# Substitutions in an antibody Fv against a winged helix-turn-helix regulator

The starting design is an antibody Fv modelled against a winged helix-turn-helix transcriptional regulator from Bacillota, possibly a single domain of that protein. All structures and binding effects described here are computed, and none is measured experimentally.

Target sequence: MTDTVTDHFDERELQVLKLLADDPVYTSFVLAEKLSLIRKTIALRLKSLKEKGLIERIGSDRKGYWNIK

Starting design: VH: QVQLVESGGGVVRPGRSLRLSCAASGFTFSNYDMNWVRQAPGKGLEWVAYIRSGDGVTYYRDSVKGRFTISRDDSKNTLYLQMNSLRTEDTAVYYCARLTIRIRNNRPVDGGSIVWGLGTTVTVSS VL: DIVMTQSPLSLSVTPGEPASISCRSSQSLQIIKWIIMLDWYLQKPGHSPQLLIYLASYRASGVPDRFSGSGSGTEYTLKISRVEAEDVGVYYCMQKDVKPYTFGQGTKLEIK

Modelled complex:
């Protein structure tokens, strides 16, 4: 009927976004350590933020960073 | 239209239990995190409890931990608050609330996703 | 817990005149530039709260444009450019950045 609105603010994803706003070079490993979570969980949250268009990866996995839109 | 209607309030003595219900309609209930917020007579608003959609993870304000249990039945579009060991300090109007914000294309769409119920009154007195 | 401090706690305003309510949080509510986890609510006498402003500065659907929100970091302001009789009630700011969600003490607005 109308445009699909699928994005809800998820507190867990906002925590990741907040850390990336502080330092966009953080890797999934660093994010997992800071939040006391396993890396799989961080990877899912990064994927979700990316799918929502809130972040994008710039450059390589090792030397890149996250652009916050 | 989106609607939240609470029920189950009443007058009880300290130490007793009550179960509040919140009937949801007009939206896909199972997709939304839900909250209880209360307001003591003449006082401000106070958040009580939250339950996440999907995995059902819960959070409580410290003063109700161990006594109150928030739960949901997605097949009945209903949110619950089981209140045990009630105290006079729990006397309040209890609101069911959906506090989620909708976003599209990195922009907020509107606050239409935020909905409060009409409230149900709980009085705990000797 | 994030403490939300409103001021003033009471306002008495002549109809047609502006009003301003401030809200300060004990830590930043700003996630990114446009995601700021602060709402403003109005509770009219005898009613449940109704949303006025979300994400600090976005007006909810159906809210008159005489209401505006601003601020960032730890300091936020709700302004009413011309107060009307229907604006009477208690105004609350609320943070929903981290649990427990917390409200300011409320600001009661009355007509002189």
């Amino acid at each position: 009927m109308t445009d699909t609105v699928t994005d809800h603010f998820d507190e867990r994803e906002l925590q990741v976004l907040k850390l990336l706003a502080d330092d966009p070079v953080y890797t999934s490993f660093v994010l997992a350590e800071k939040l006391s979570l396993i890396r799989k969980t961080i990877a899912l949250r990064l994927k979700s933020l990316k799918e929502k268009g809130l972040i994008e990866r710039i450059g390589s996995d090792r030397k890149g960073y996250w652009n916050i839109k | 239209q989106v609607q939240l209607v609470e029920s189950g309030g009443g007058v009880v003595r300290p130490g007793r239990s009550l179960r509040l219900s919140c009937a949801a309609s007009g939206f896909t209930f199972s997709n939304y995190d839900m909250n209880w917020v209360r307001q003591a007579p003449g006082k401000g608003l106070e958040w009580v409890a939250y339950i996440r959609s999907g995995d059902g993870v819960t959070y409580y304000r410290d003063s109700v931990k161990g006594r109150f249990t928030i739960s949901r039945d997605d097949s009945k579009n209903t949110l619950y608050l089981q209140m045990n060991s009630l105290r006079t300090e729990d006397t309040a109007v209890y609101y069911c609330a959906r506090l989620t914000i909708r976003i599209r294309n990195n922009r907020p769409v509107d606050g239409g996703s935020i909905v409060w119920g009409l409230g149900t009154t709980v009085t705990v007195s000797s | 817990d994030i403490v939300m401090t409103q001021s003033p706690l009471s306002l008495s305003v002549t109809p047609g005149e502006p009003a301003s309510i401030s809200c300060r949080s004990s830590q930043s509510l700003q996630i990114i530039k446009w995601i700021i986890m602060l709402d403003w609510y109005l509770q009219k006498p005898g009613h449940s709260p109704q949303l006025l402003i979300y994400l600090a500065s976005y007006r909810a659907s159906g809210v008159p444009d005489r209401f505006s929100g601003s601020g960032s970091g730890t300091e936020y302001t709700l302004k009413i450019s011309r107060v009307e009789a229907e604006d009477v009630g208690v105004y609350y700011c609320m943070q929903k950045d981290v649990k427990p969600y917390t409200f300011g003490q409320g600001t009661k607005l009355e007509i002189k």

Numbering runs sequentially along each chain. The prefixes H: and L: mark the binder's heavy and light chains, and unprefixed residues belong to the target.

CDR-H3 lies along the target's N-terminal loop, with H:T100 against H8 and both H:I101 and H:I103 against F9. The light chain also surrounds F9, through L:I35, L:M37 and L:L55, while L:I31, L:I32 and L:W34 cover a largely nonpolar surface including L17, L54 and I68. Salt bridges join H:D55 to R12, L:D97 to K18 and L:K99 to E11. Each step modifies the running best, initially this design.

## 1. H:N106D, L:I31Y and L:M37G

The variant with H:N106D, L:I31Y and L:M37G scores below the starting design and is set aside. Originally, H:N106 hydrogen-bonds to the G53 backbone, L:I31 rests on L17 and K18, and L:M37 contacts F9 and L14. The variant has no reliable pose, so its contacts are unknown. Glycine may leave a cavity and tyrosine may crowd the helix, but neither effect is isolated.

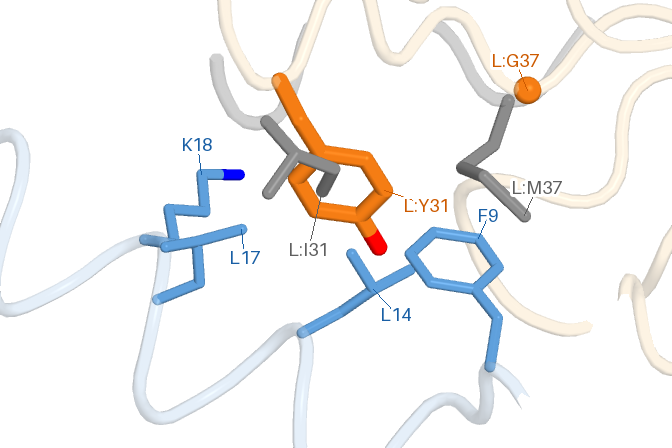
L:I31Y and L:M37G near target F9, L14, L17 and K18, with old side chains gray, new ones orange and target residues blue. Throughout, dashed lines are the polar contacts of just the one model drawn; the text follows the consensus of the predictions, so the two can differ.

## 2. H:R104H

With H:R104H alone, predicted affinity increases, and the variant becomes the running best. The arginine lies against D3 and V5, whereas the histidine keeps no consistent target contact. Elsewhere, H:N31 gains hydrogen bonds to H8 and the D3 backbone, H:Y32 meets D3, and L:M37 leaves F9. The benefit therefore seems indirect, perhaps arising from CDR-H1 settling against the N-terminal loop.

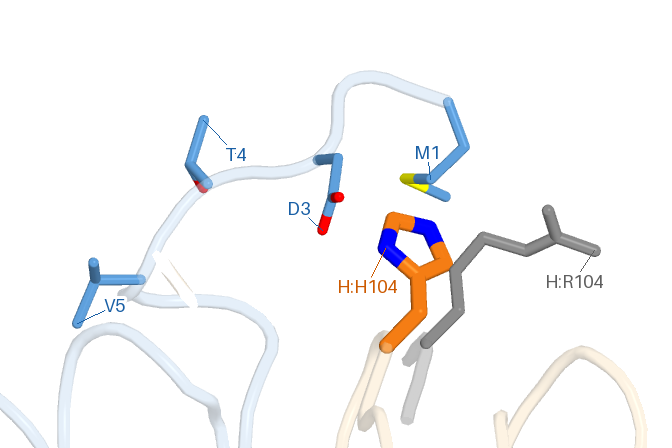
H:R104H with target M1, D3, T4 and V5.

## 3. H:H104S, H:N105R and L:I31V

Combining H:H104S, H:N105R and L:I31V is disfavored by the calculation, so the running best stands. The serine and arginine only graze K52, as H:N105 already does. L:V31 retains L17 and K18 and adds L14. Around F9, L:M37 regains contact while L:W34 and L:L55 lose it, an exchange that may leave the ring less well enclosed.

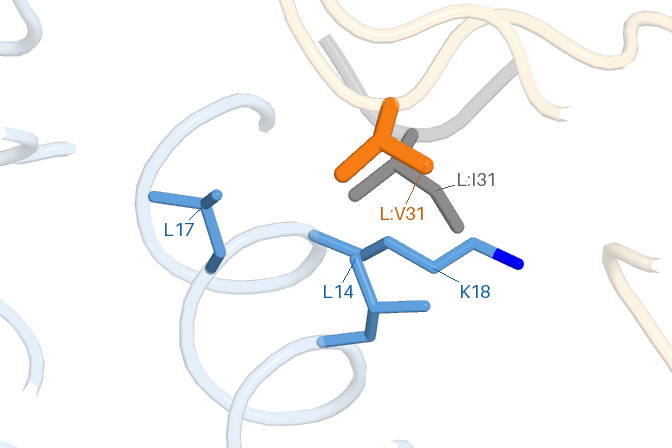
L:I31V beside target L14, L17 and K18.

## 4. H:I101V, H:H104R and L:I31V

Together, H:I101V, H:H104R and L:I31V come out behind in the prediction and are dropped. H:V101 preserves the backbone hydrogen bond and packing with F9, L:V31 stays on L17 and K18, and neither residue at H:104 holds the target steadily. H:R52 gains contact with E11. These contacts do not explain the decline, although each valine offers less nonpolar surface than isoleucine.

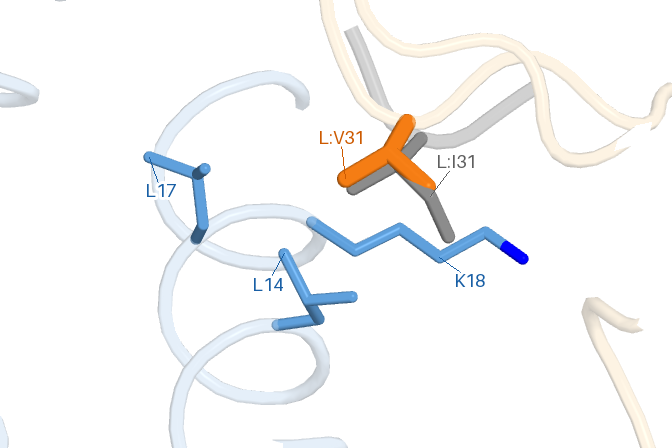
Target L14, L17 and K18 around L:I31V.

## 5. H:D55I

After H:D55I, computed binding goes down, and the aspartate is retained. Its salt bridge to R12 disappears, isoleucine finds no lasting partner, and H:R52 also loses a salt bridge with E11. This isolated substitution suggests that a nonpolar side chain suits the charged end of the helix poorly. The carboxylate may also offset repulsion between H:R52 and R12.

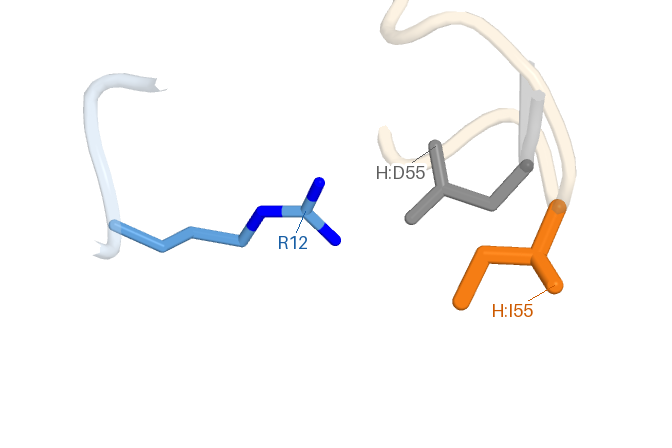
H:D55I and target R12.

## 6. H:I101V, H:R102K and L:I32T

The combination of H:I101V, H:R102K and L:I32T scores far below the running best and is discarded. Beforehand, H:I101 holds F9, H:R102 pairs with D7 and lies against H8, and L:I32 covers L17 and I68. The variant cannot be placed with confidence. Threonine would bring a hydroxyl to a hydrophobic patch and lysine lacks arginine's broad guanidinium group, so either could contribute.

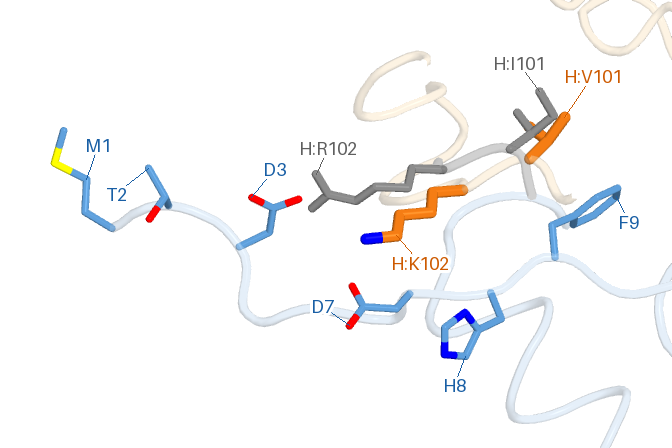
H:R102K and H:I101V with target residues including D7, H8 and F9.

## 7. H:H104R, L:D97Y and L:V98E

Introducing H:H104R, L:D97Y and L:V98E gives a variant that comes out ahead in the prediction, and all three are carried forward. Unlike the histidine, H:R104 forms a salt bridge with D7. L:Y97 exchanges the aspartate's salt bridge to K18 for packing and a hydrogen bond from its own backbone. L:E98 brushes K18, where valine has no steady contact.

H:S53 and H:Y59 gain hydrogen bonds to R12 and E11, respectively. Against this, H:D33 approaches the like-charged D10, H:N31 loses its bond to D3, and L:W34 loses F9 and its bond to K69. Since arginine at H:104 makes no such bridge in step 4, its value probably depends on context.

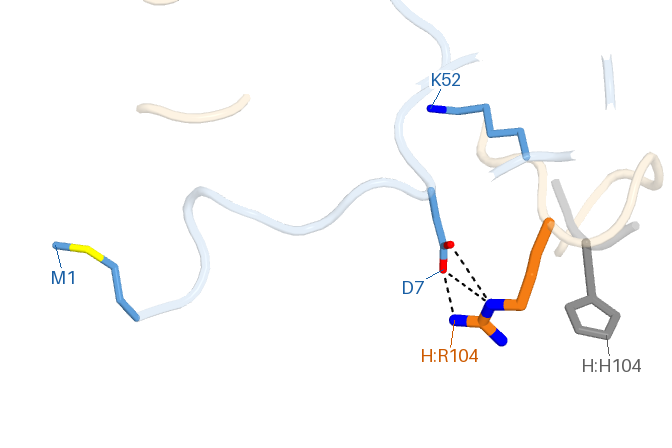
H:H104R with target M1, D7 and K52.

## 8. H:N31R, H:I103H and L:E98Q

With H:N31R, H:I103H and L:E98Q, predicted affinity decreases, leaving the running best unchanged. H:R31 replaces marginal contacts with a salt bridge to D7, while L:Q98 loses the faint contact with K18. H:H103 keeps F9 and L54 and adds T6, but lacks isoleucine's contact with K52 and backbone hydrogen bond with D7. H:Y32 also releases H8. These losses may outweigh the new bridge and the return of L:W34 and L:L55 to F9.

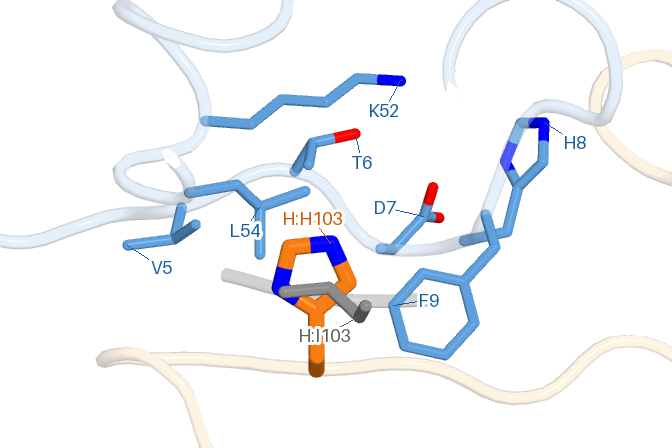
H:I103H among target residues including T6, D7, F9, K52 and L54.

## 9. H:S30N, H:R102K and H:N105G

The set H:S30N, H:R102K and H:N105G is strongly disfavored by the calculation and is not kept. Neither residue at H:30 engages the target steadily. H:K102 remains against D7 and H8 but loses the salt bridge, and H:G105 loses the backbone hydrogen bond with K52. H:I103 leaves K52 and H:Y59 loses its bond to E11, although L:W34 recovers its bond to K69. Lysine is a plausible cause, given step 6, but is never tested alone.

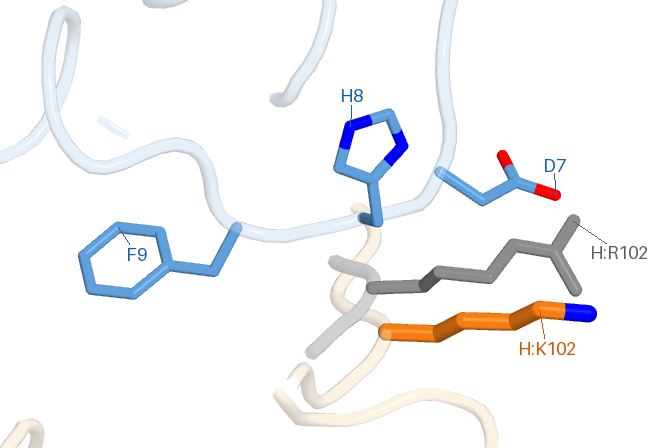
H:R102K beside target D7, H8 and F9.

## 10. H:I103Y, H:R104K and L:I35H

When H:I103Y, H:R104K and L:I35H are combined, computed binding goes down sharply, and none is retained. In the running best, H:I103 fits against F9, K52 and L54, L:I35 also meets L54, and H:R104 pairs with D7. No dependable pose emerges for the variant. Bulkier, more polar rings may fit this hydrophobic cluster poorly.

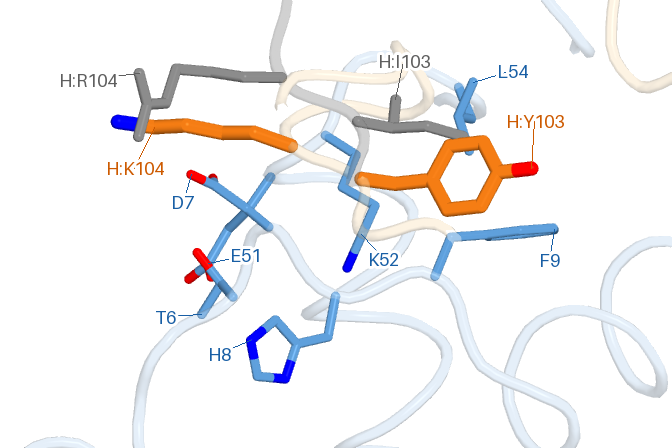
H:I103Y and H:R104K laid onto the earlier design's pose, with target residues including D7, F9, K52 and L54.

## 11. H:D55L, H:N106Y and L:W34M

A variant carrying H:D55L, H:N106Y and L:W34M comes out far behind in the prediction and is set aside. By this stage H:D55 only skims R12, whereas H:N106 makes a backbone hydrogen bond with K52 and sits against G53, and L:W34 covers L54. The new contacts cannot be assigned, so disruption around K52 to L54 remains a conjecture.

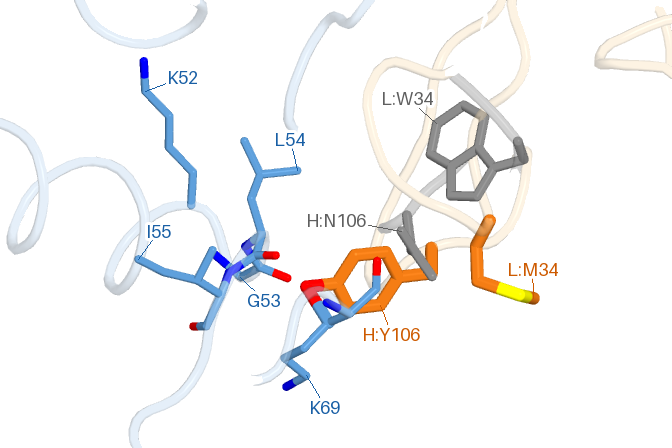
H:N106Y and L:W34M with target K52, G53, L54, I55 and K69.

## 12. H:Y50K, H:D55Y and H:N106W

With H:Y50K, H:D55Y and H:N106W, the design scores far below the running best, which stays in place. The substitutions remove a tyrosine that hydrogen-bonds to E11, the acid near R12 and the compact asparagine against G53. The resulting pose is uncertain. As in step 11, a large aromatic at H:106 may be hard to accommodate, but both variants also lose H:D55.

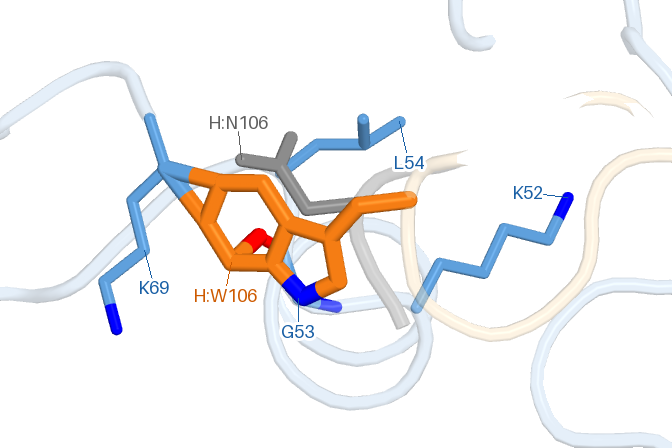
H:N106W near target K52, G53, L54 and K69.

## 13. H:D33R, H:R104H and H:N105D

Following H:D33R, H:R104H and H:N105D, predicted affinity decreases steeply, and the variant is dropped. The original residues supply salt bridges to R12 and D7 and a backbone hydrogen bond with K52, respectively. Their replacements cannot be located reliably. Reversing the charge at H:33 could relieve repulsion from D10, but would replace attraction to R12 with repulsion. Histidine at H:104 is favored in step 2, so it is not inherently unsuitable.

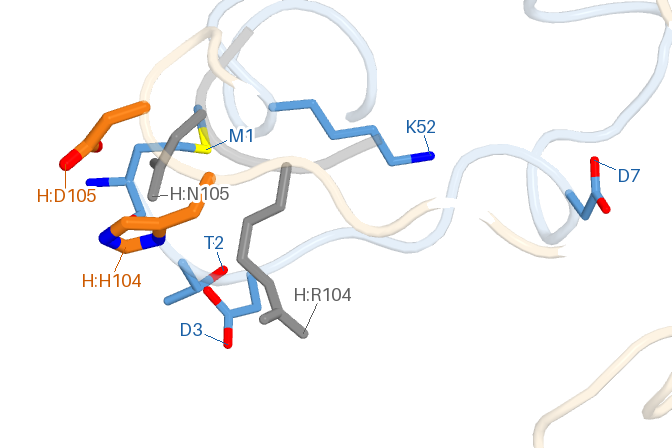
H:R104H and H:N105D with target residues including D3, D7 and K52.

## 14. H:T100G, H:N105G and L:I31V

The combination H:T100G, H:N105G and L:I31V is favored by the calculation and becomes the running best. H:G100 gives up threonine's contact with H8, H:G105 keeps the backbone bond with K52, and L:V31 preserves packing on L14, L17 and K18. New packing appears between H:N31 and H8, H:D33 and D10, and H:R52 and E11.

The glycines may let the heavy chain settle more closely. However, H:N105G and L:I31V also occur in disfavored variants, and H:T100G is not isolated, so the gain belongs to the set.

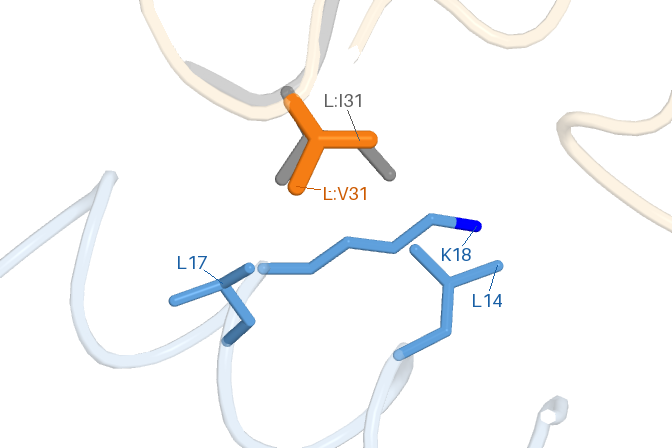
L:I31V alongside target L14, L17 and K18.

## 15. H:Y50H, H:Y59R and H:I101K

With H:Y50H, H:Y59R and H:I101K, computed binding goes down by a wide margin, and the running best is retained. Both tyrosines originally rest against E11, while H:I101 engages F9 through backbone and side chain. The variant yields no trustworthy pose. Burying a lysine charge beside F9 is a likely penalty, though inseparable here from the loss of the tyrosines.

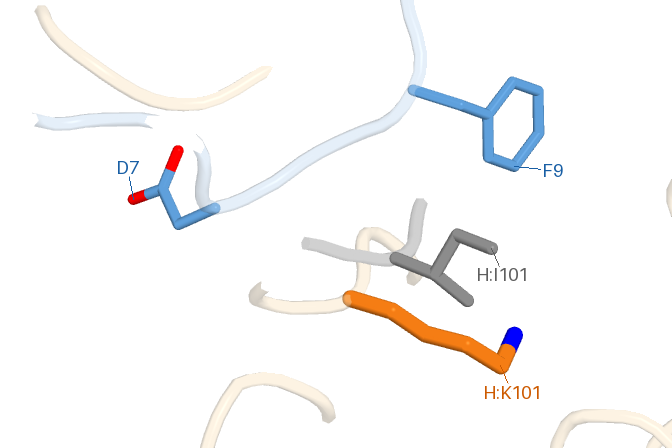
H:I101K with target D7 and F9.

## The resulting design and the target's preferences

The design from step 14 is the best overall and scores far above the start, with a predicted interface of moderate confidence. It carries H:T100G, H:N105G, L:I31V, L:D97Y and L:V98E, while H:104 has returned to arginine.

Final design: VH: QVQLVESGGGVVRPGRSLRLSCAASGFTFSNYDMNWVRQAPGKGLEWVAYIRSGDGVTYYRDSVKGRFTISRDDSKNTLYLQMNSLRTEDTAVYYCARLGIRIRGNRPVDGGSIVWGLGTTVTVSS VL: DIVMTQSPLSLSVTPGEPASISCRSSQSLQVIKWIIMLDWYLQKPGHSPQLLIYLASYRASGVPDRFSGSGSGTEYTLKISRVEAEDVGVYYCMQKYEKPYTFGQGTKLEIK

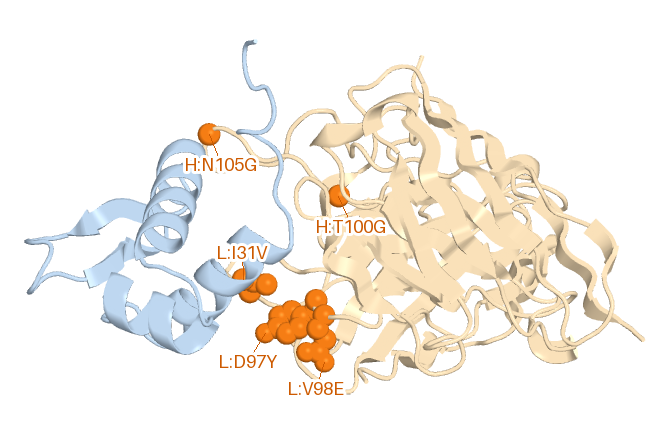
The whole final complex, with the target pale blue, the binder pale orange and side chains that differ from the start as orange spheres.

The predictions favor a hydrophobic center, with isoleucines at H:101, H:103 and L:35 around F9, aliphatic side chains at L:31 and L:32 over L17, and L:W34 on L54. CDR-H3 adds backbone hydrogen bonds to D7, F9 and K52, with arginines at H:102 and H:104 pairing with D7. Along the helix, the favored arrangement places acidic H:D33 and H:D55 near R12, basic H:R52 and L:K99 with tyrosines H:Y50 and H:Y59 around E11, and L:Y97 against K18. Glycines at H:100 and H:105 are compatible with this arrangement.

The calculation disfavors isoleucine at H:55 on its own. It also disfavors combinations that put polar residues in the hydrophobic center, lysine at H:102, a positive charge at H:33 or a large aromatic at H:106, although their individual costs remain unresolved.